# Nanobody mutations against a phage VRR-NUC protein

The target is a VRR-NUC domain-containing protein from an uncultured Caudovirales phage.

Target sequence: MTPEGLVKKTIKAMLSHHKVYYTMPLGAGFGVAGVPDFLCCVDGVFLAVEAKAGKGKTTALQDRQLAAIQAAGGHALVIREKNINELEEKLIWIKQNSTALRR

Starting nanobody, numbered sequentially like the target: QVQLAETGGGLVQPGGARTLSCAASESISSDQINGWYRQAPGKPRELVAEILLGDFIIYGDSLKGRFTISRDNAANTVNLQMNNLAPEDTALYYCNAEFSSESDDNDYWGQGTQVTVSS

Modelled complex:
């Protein structure tokens, strides 16, 4: 399992623990380029999560997708080893505020 | 050379407790130890507990809250506290570590430690 694989495994475990619906879009030459690794519905709130490991960086296409999601009123995170707990904090915060955030 | 050392197994009475310890040798850290698994004779290997990034923990379904996993960075170990042991907990217990570098991707299993709960 690669370092990014461990980040993704941890993200999946956190999403499942919090009963979040999510999908992992395939990037095999189909669909929109730069789509985040995880597209999530958290109590009706849209959250995208991009997984990175080590010194990996988001691409320009990924940055554009994350910005477009935020501009549309969704939430976006880039998650790596050092900030893995930020995901769980965000999930808890969304769930505590979900009625207001859906409006 | 990366090696994992499981300790703490042995014979225990029903209702008893045990702490298993998984230590990595050399420069590998306890951060890279995934967790504990077990295999009873004639059964498939099952997840006991995993400790993921940020110390996020997954337990196997059959443990009924009797087991607790923890990481001890000072001792460079991942430990499994087992309480209220029953004969169905009799198994060979292993730990696992996964490690990737720019040139390498390695999966390491320990030799295992036997826990036997007398009937």
């Amino acid at each position: 399992m690669t370092p990014e694989g461990l980040v993704k495994k941890t993200i999946k475990a956190m999403l499942s623990h919090h009963k979040v619906y999510y999908t992992m879009p395939l990037g095999a030459g189909f669909g929109v380029a730069g789509v985040p690794d995880f597209l999530c519905c958290v109590d009706g709130v849209f959250l995208a999560v991009e997984a990175k490991a080590g010194k990996g960086k988001t691409t320009a296409l990924q940055d554009r997708q994350l910005a477009a999601i935020q501009a549309a009123g969704g939430h976006a995170l880039v998650i790596r080893e050092k900030n893995i707990n930020e995901l769980e904090e965000k999930l808890i915060w969304i769930k505590q505020n979900s009625t207001a955030l859906r409006r | 050379q990366v090696q994992l050392a499981e300790t703490g197994g042995g014979l225990v009475q029903p209702g008893g407790a045990r702490t298993l310890s998984c230590a990595a040798s050399e420069s590998i850290s306890s951060d890279q130890i995934n967790g504990w698994y077990r295999q009873a004779p004639g059964k498939p290997r099952e997840l006991v507990a995993e400790i993921l990034l940020g110390d996020f923990i997954i337990y196997g379904d059959s443990l009924k809250g009797r087991f607790t996993i923890s990481r001890d960075n000072a001792a460079n170990t991942v430990n499994l506290q087992m309480n209220n042991l029953a004969p169905e907990d009799t198994a060979l217990y292993y730990c696992n570590a996964e490690f990737s570098s720019e040139s390498d991707d390695n999966d390491y299993w320990g030799q295992g430690t036997q826990v036997t709960v007398s009937s």

Every structure and effect on binding described here comes from computation, with no experiment behind it.

## CDR2 and the target's helices

How does the starting nanobody respond to Leu53 to Val in CDR2 with Asp107 to Asn in CDR3?

Result: Predicted affinity falls, so the start remains the incumbent, the best design so far. Leu53 packs against target Leu6, Val7, Thr10, Glu81 and Ile84. The shorter valine loses Val7 but adds a backbone hydrogen bond to Thr10. Position 107 makes no lasting contact either way, and neither mutation is isolated.

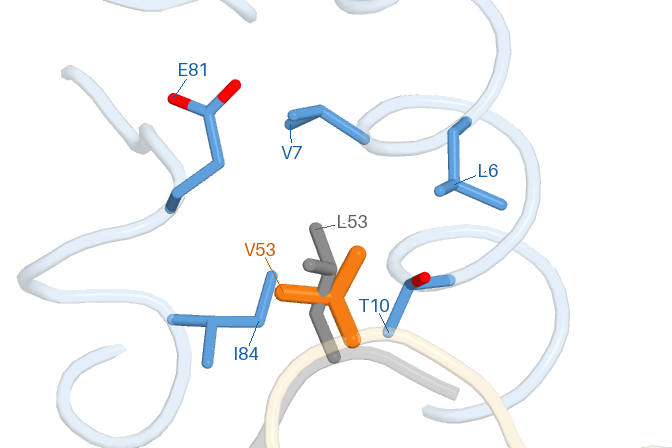
Leu53 to Val near target Leu6, Val7 and Thr10, with the old side chain gray, the new orange and target residues blue. These views use one predicted model apiece and draw its polar contacts as dashes; the text counts only contacts that most of the models share.

What follows from Leu53 to Pro with Asp105 to Arg?

Result: Predicted binding is much weaker, and no reliable pose emerges. Proline may distort CDR2, while arginine could disrupt Asp105's hydrogen bond to the backbone of target Met1.

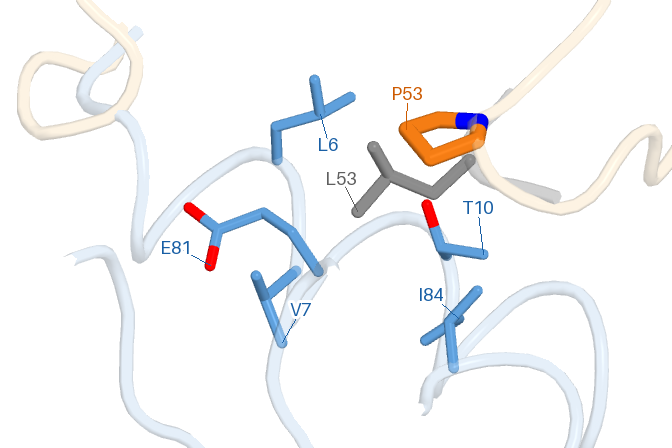
Leu53 to Pro, overlaid on the earlier pose, near target Leu6, Val7 and Thr10.

What about Glu50 to Gln, Leu52 to Thr and Phe56 to Trp, all in CDR2?

Result: The predicted loss is large, with the binding pose uncertain. Glutamine cannot keep Glu50's salt bridge to target Lys9. Threonine offers less hydrophobic surface to target Lys9 and Thr10, and tryptophan may crowd Phe56's site at target Ala13, Met14, His17 and Glu88.

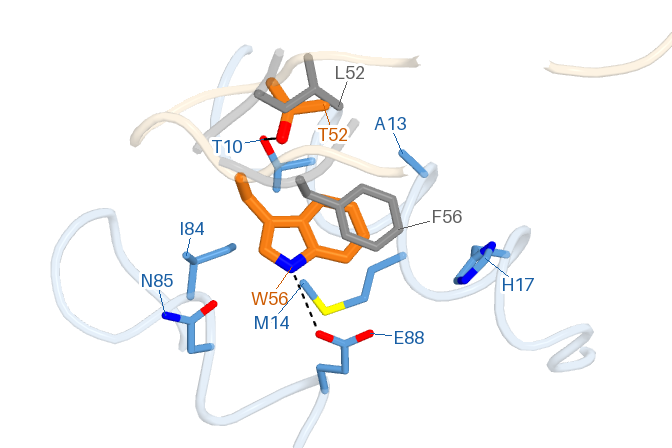
Phe56 to Trp and Leu52 to Thr near target Thr10, Ala13, Met14 and His17.

How do Leu52 to Tyr, Gly54 to Tyr and Phe56 to Pro fare?

Result: Predicted affinity falls sharply, and the model cannot place the nanobody reliably. Gly54 grazes target Ile84 and Asn85, where tyrosine may not fit. Position 52 also grows, while proline removes the aromatic ring at 56.

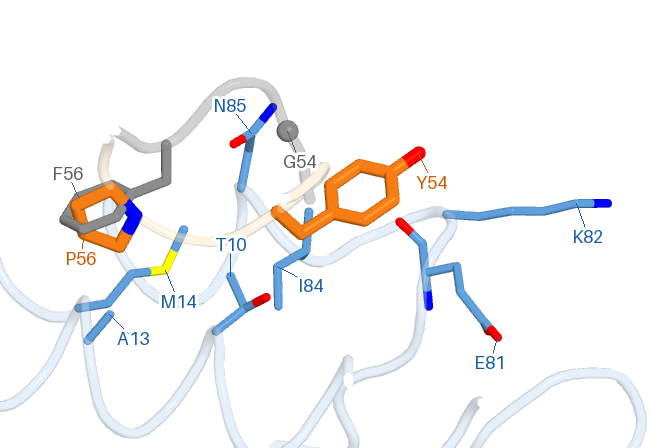
Gly54 to Tyr and Phe56 to Pro, overlaid on the earlier pose, near target Met14, Ile84 and Asn85.

## The loops around the target's N-terminus

What does Glu98 to Trp in CDR3 do alone?

Result: It is predicted to be helpful, and this variant becomes the incumbent. Glutamate packed only against target Met1, whereas tryptophan also reaches Pro3 and Leu6, probably covering this nonpolar patch better. Nanobody Asp107 gains a hydrogen bond to the Met1 backbone as Ser100 loses one.

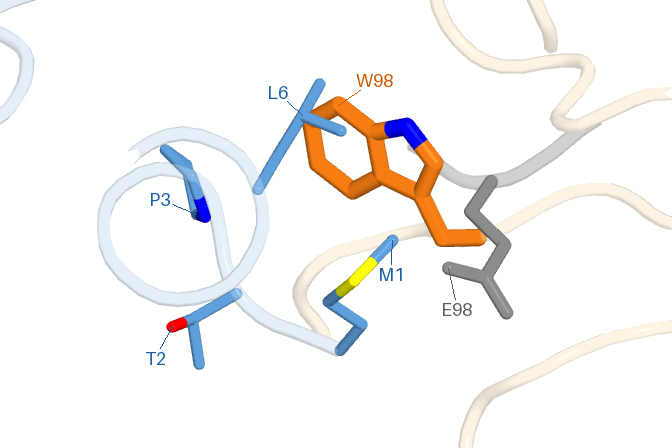
Glu98 to Trp near target Met1, Thr2, Pro3 and Leu6.

What happens with Leu53 to Ser and Trp98 to Lys?

Result: Predicted binding is far weaker, with no dependable pose. Both mutations put polar groups where hydrophobic side chains met target Leu6, which plausibly undermines the packing.

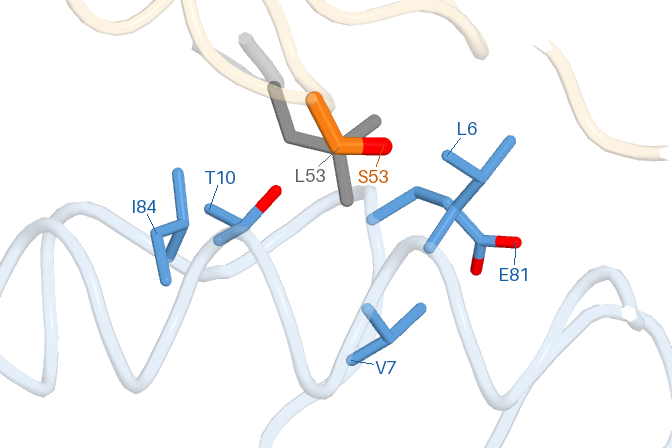
Leu53 to Ser near target Leu6, Val7, Thr10 and Ile84.

How does Leu53 to Val perform alongside Phe99 to Ile and Glu102 to Asp in CDR3?

Result: The combination is predicted to be harmful. Valine keeps leucine's partners, including a backbone hydrogen bond to target Thr10. Position 99 loses a marginal touch on target Met1, and 102 has no stable contact before or after. These contacts do little to explain the loss.

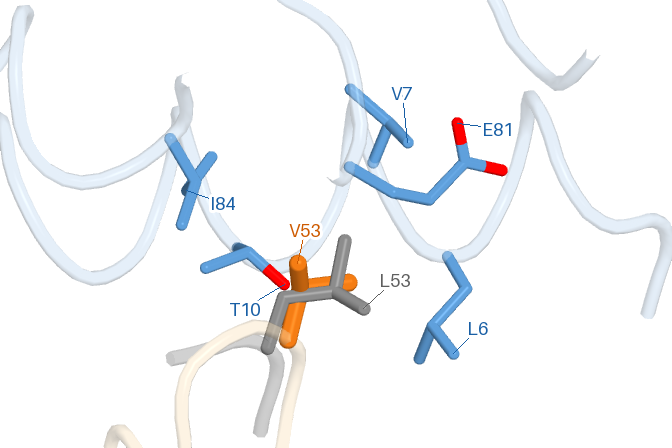
Leu53 to Val near target Leu6, Val7, Thr10 and Ile84.

What comes of Asn34 to Tyr in CDR1 with Phe99 to Ile and Ser103 to Asp?

Result: A large predicted gain makes this the incumbent. Tyr34 loses asparagine's faint contact with target Met1, Ile99 only brushes target Met1 and Leu6, and position 103 has no lasting partner. The effect may be indirect: nanobody Ile33 now packs against target Leu6 and Lys9. Leu52 takes up target Ala13 as Ile58 leaves it, and Leu53 releases target Glu81 and Ile84. No single mutation can be credited.

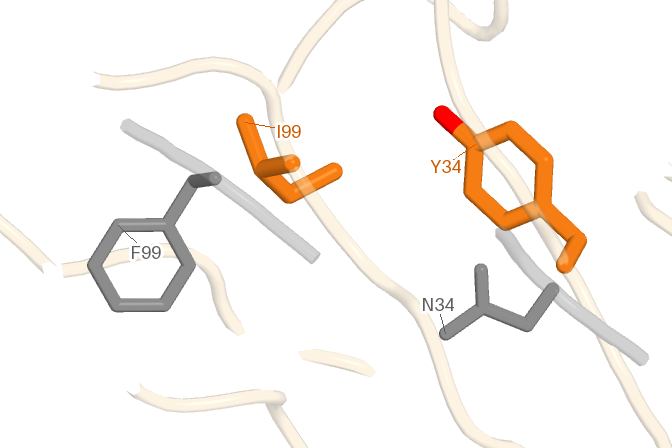
Phe99 to Ile and Asn34 to Tyr, with the old nanobody overlaid on the new pose and no target residue close enough to draw.

What is the effect of Trp98 to Asp with Ser101 to Ala?

Result: Predicted affinity falls. Trp98 had packed against target Met1 and Lys9. Aspartate touches Met1 and Leu6 and forms a salt bridge with Lys9, but probably buries less surface. Nanobody residues 101 and 104 also lose their backbone hydrogen bonds to Met1, although Asn106 gains a hydrogen bond there.

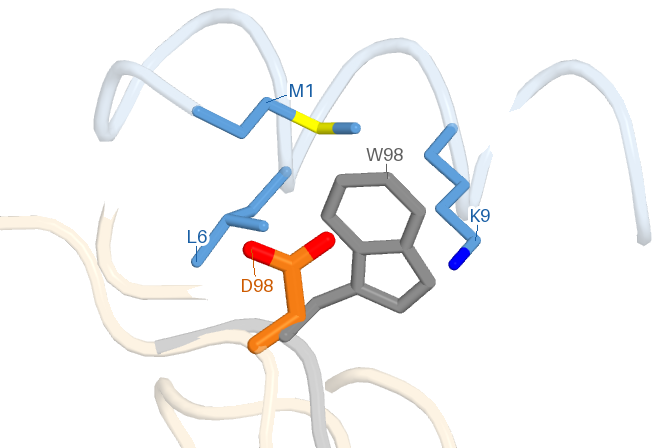
Trp98 to Asp near target Met1, Leu6 and Lys9.

## The helix face around target Lys9 and Thr10

What does Leu52 to Ile do by itself?

Result: Predicted binding is much weaker, and the pose becomes uncertain. Leucine lay against target Lys9, Thr10 and Ala13. Isoleucine is equally large and hydrophobic but branches nearer the backbone, suggesting that shape matters here.

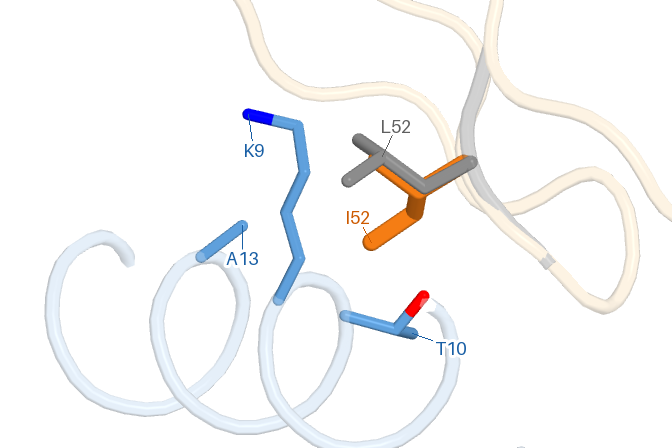
Leu52 to Ile near target Lys9, Thr10 and Ala13.

And Ile33 to Thr alone, in CDR1?

Result: This mutation brings a large predicted loss. The smaller, polar threonine keeps target Leu6 but loses Lys9, whose long hydrocarbon stem probably suits isoleucine. CDR2 also gives up Leu52's packing on target Ala13 and backbone hydrogen bonds to target Thr10 and Asn85. New contacts by nanobody Leu53 and Trp98 apparently do not compensate.

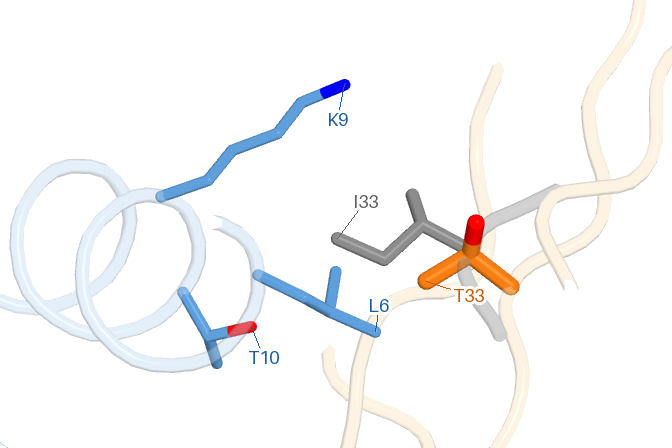
Ile33 to Thr near target Leu6, Lys9 and Thr10.

How does Leu53 to Val fare with Ser100 to Gly in CDR3?

Result: Predicted affinity rises, and the variant becomes the incumbent. Valine loses target Val7 but reaches Glu81 and Ile84, keeping Leu6 and Thr10. Glycine, like serine, only skims the target's N-terminus. Nanobody Asp31 now meets target Glu81 despite their like charges, and Phe56 adds target Thr10, while Glu50 and Leu52 let go of target Lys9. Valine appeared in earlier predicted losses, so the gain may depend on glycine or the changed background.

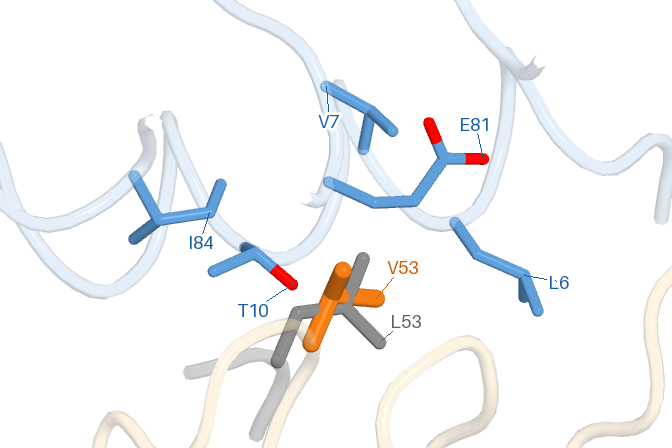
Leu53 to Val near target Leu6, Thr10, Glu81 and Ile84.

What follows from Ile33 to Lys with Leu52 to Phe?

Result: Predicted affinity drops steeply. Lysine hardly reaches Ile33's partners, target Leu6 and Lys9, and may be repelled by the latter. Phenylalanine keeps target Thr10 and adds Ala13, but nanobody Val53 loses packing on target Thr10 and Ile84, and Asp31 on target Glu81.

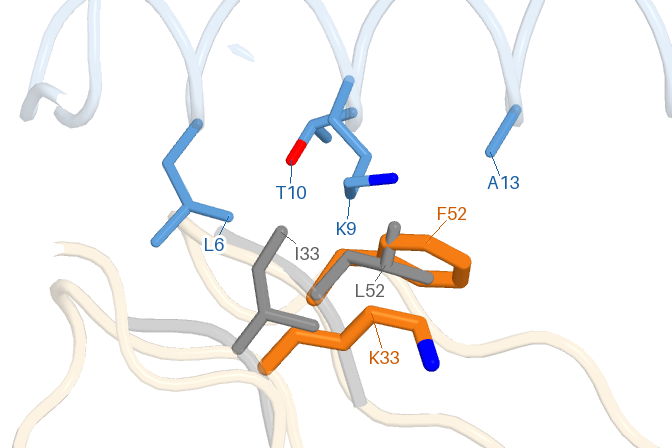
Leu52 to Phe and Ile33 to Lys near target Leu6, Lys9, Thr10 and Ala13.

## The edges, from target Glu81 and Glu88 to Met1

What about Asp31 to Tyr in CDR1 with Gly54 to Phe?

Result: The pair is predicted to be very harmful, leaving no trustworthy pose. Tyrosine removes the like-charge pairing with target Glu81, but either ring could crowd this edge, where Gly54 only grazes target Glu81, Ile84 and Asn85.

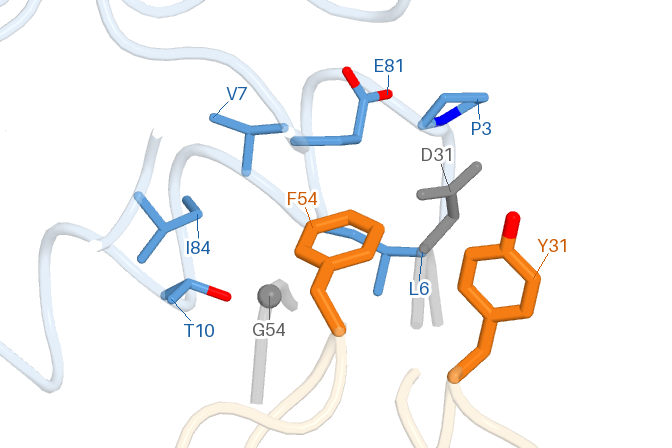
Gly54 to Phe and Asp31 to Tyr near target Leu6, Glu81 and Ile84.

How do Asp31 to Glu and Ser101 to Asn compare?

Result: Predicted binding is essentially unchanged, and the incumbent stays. Glutamate still packs against target Glu81, without the close approach of like charges. Asn101 keeps the hydrogen bond to target Met1, which runs between backbones and so needs no serine side chain. Nanobody Asp105 loses its bond to Met1.

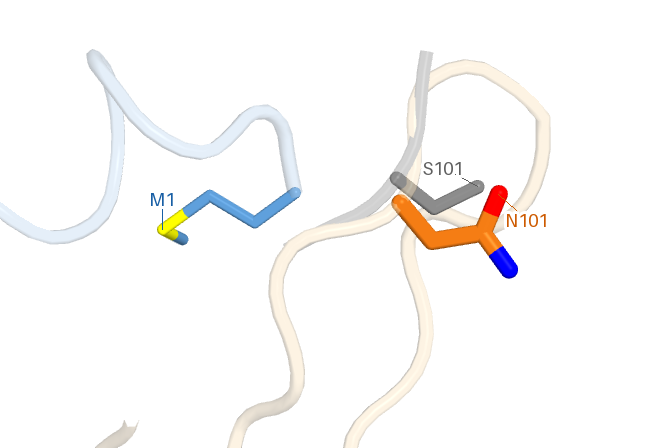
Ser101 to Asn beside target Met1.

What happens with Phe56 to Lys, Trp98 to Ile and Gly100 to Phe?

Result: The predicted loss is large. Lys56 forms a salt bridge with target Glu88 and touches Met14 and Ile84, but abandons Thr10, Ala13 and His17. Ile98 keeps target Met1 and Lys9 and adds Leu6, while Phe100 packs against target Met1, Thr2 and Pro3. Losing the rings at 56 and 98 may outweigh these additions.

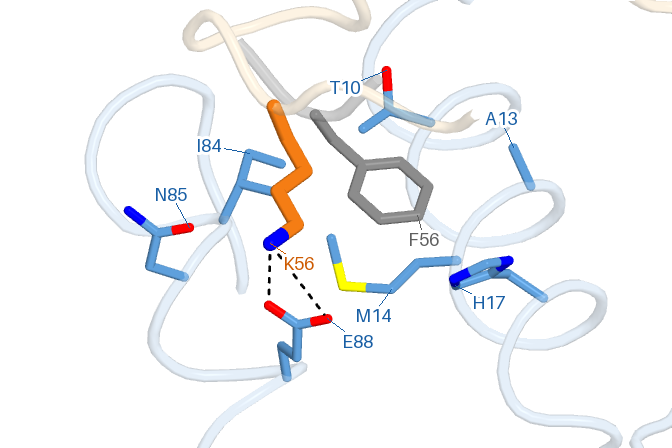
Phe56 to Lys near target Ala13, Met14, His17 and Glu88.

## What this target wants

The best design carries Asn34 to Tyr, Leu53 to Val, Glu98 to Trp, Phe99 to Ile, Ser100 to Gly and Ser103 to Asp. Its modelled interface is confident, and its predicted binding is far stronger than the start's.

Final nanobody: QVQLAETGGGLVQPGGARTLSCAASESISSDQIYGWYRQAPGKPRELVAEILVGDFIIYGDSLKGRFTISRDNAANTVNLQMNNLAPEDTALYYCNAWIGSEDDDNDYWGQGTQVTVSS

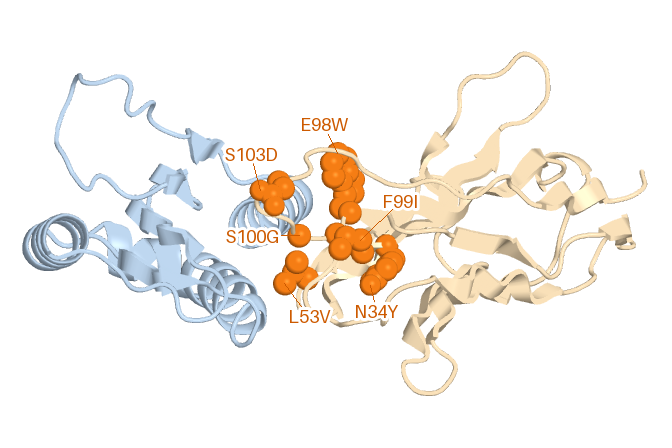
The final complex, with the target pale blue, the nanobody pale orange and side chains that differ from the start as orange spheres.

The predictions favor hydrophobic side chains along the target's N-terminal helix. Single mutations support isoleucine at nanobody position 33, against target Leu6 and Lys9; leucine at 52, against target Thr10; and tryptophan at 98, against target Met1 and Lys9.

Combined mutations give less direct support for valine or leucine at 53, between target Leu6 and Ile84, and phenylalanine at 56, across target Ala13, Met14 and His17. Nanobody residues 101, 104 and 105 hold the backbone of target Met1 through hydrogen bonds. Tyr34, Ile99 and Asp103 are favored as a set, despite little direct contact.

The predictions argue against polar replacements at 33, 53 or 98, prolines at 53 or 56, aromatic rings at 52 or 54, and even isoleucine at 52. Both variants that exchanged an aromatic ring for a salt bridge have weaker predicted binding.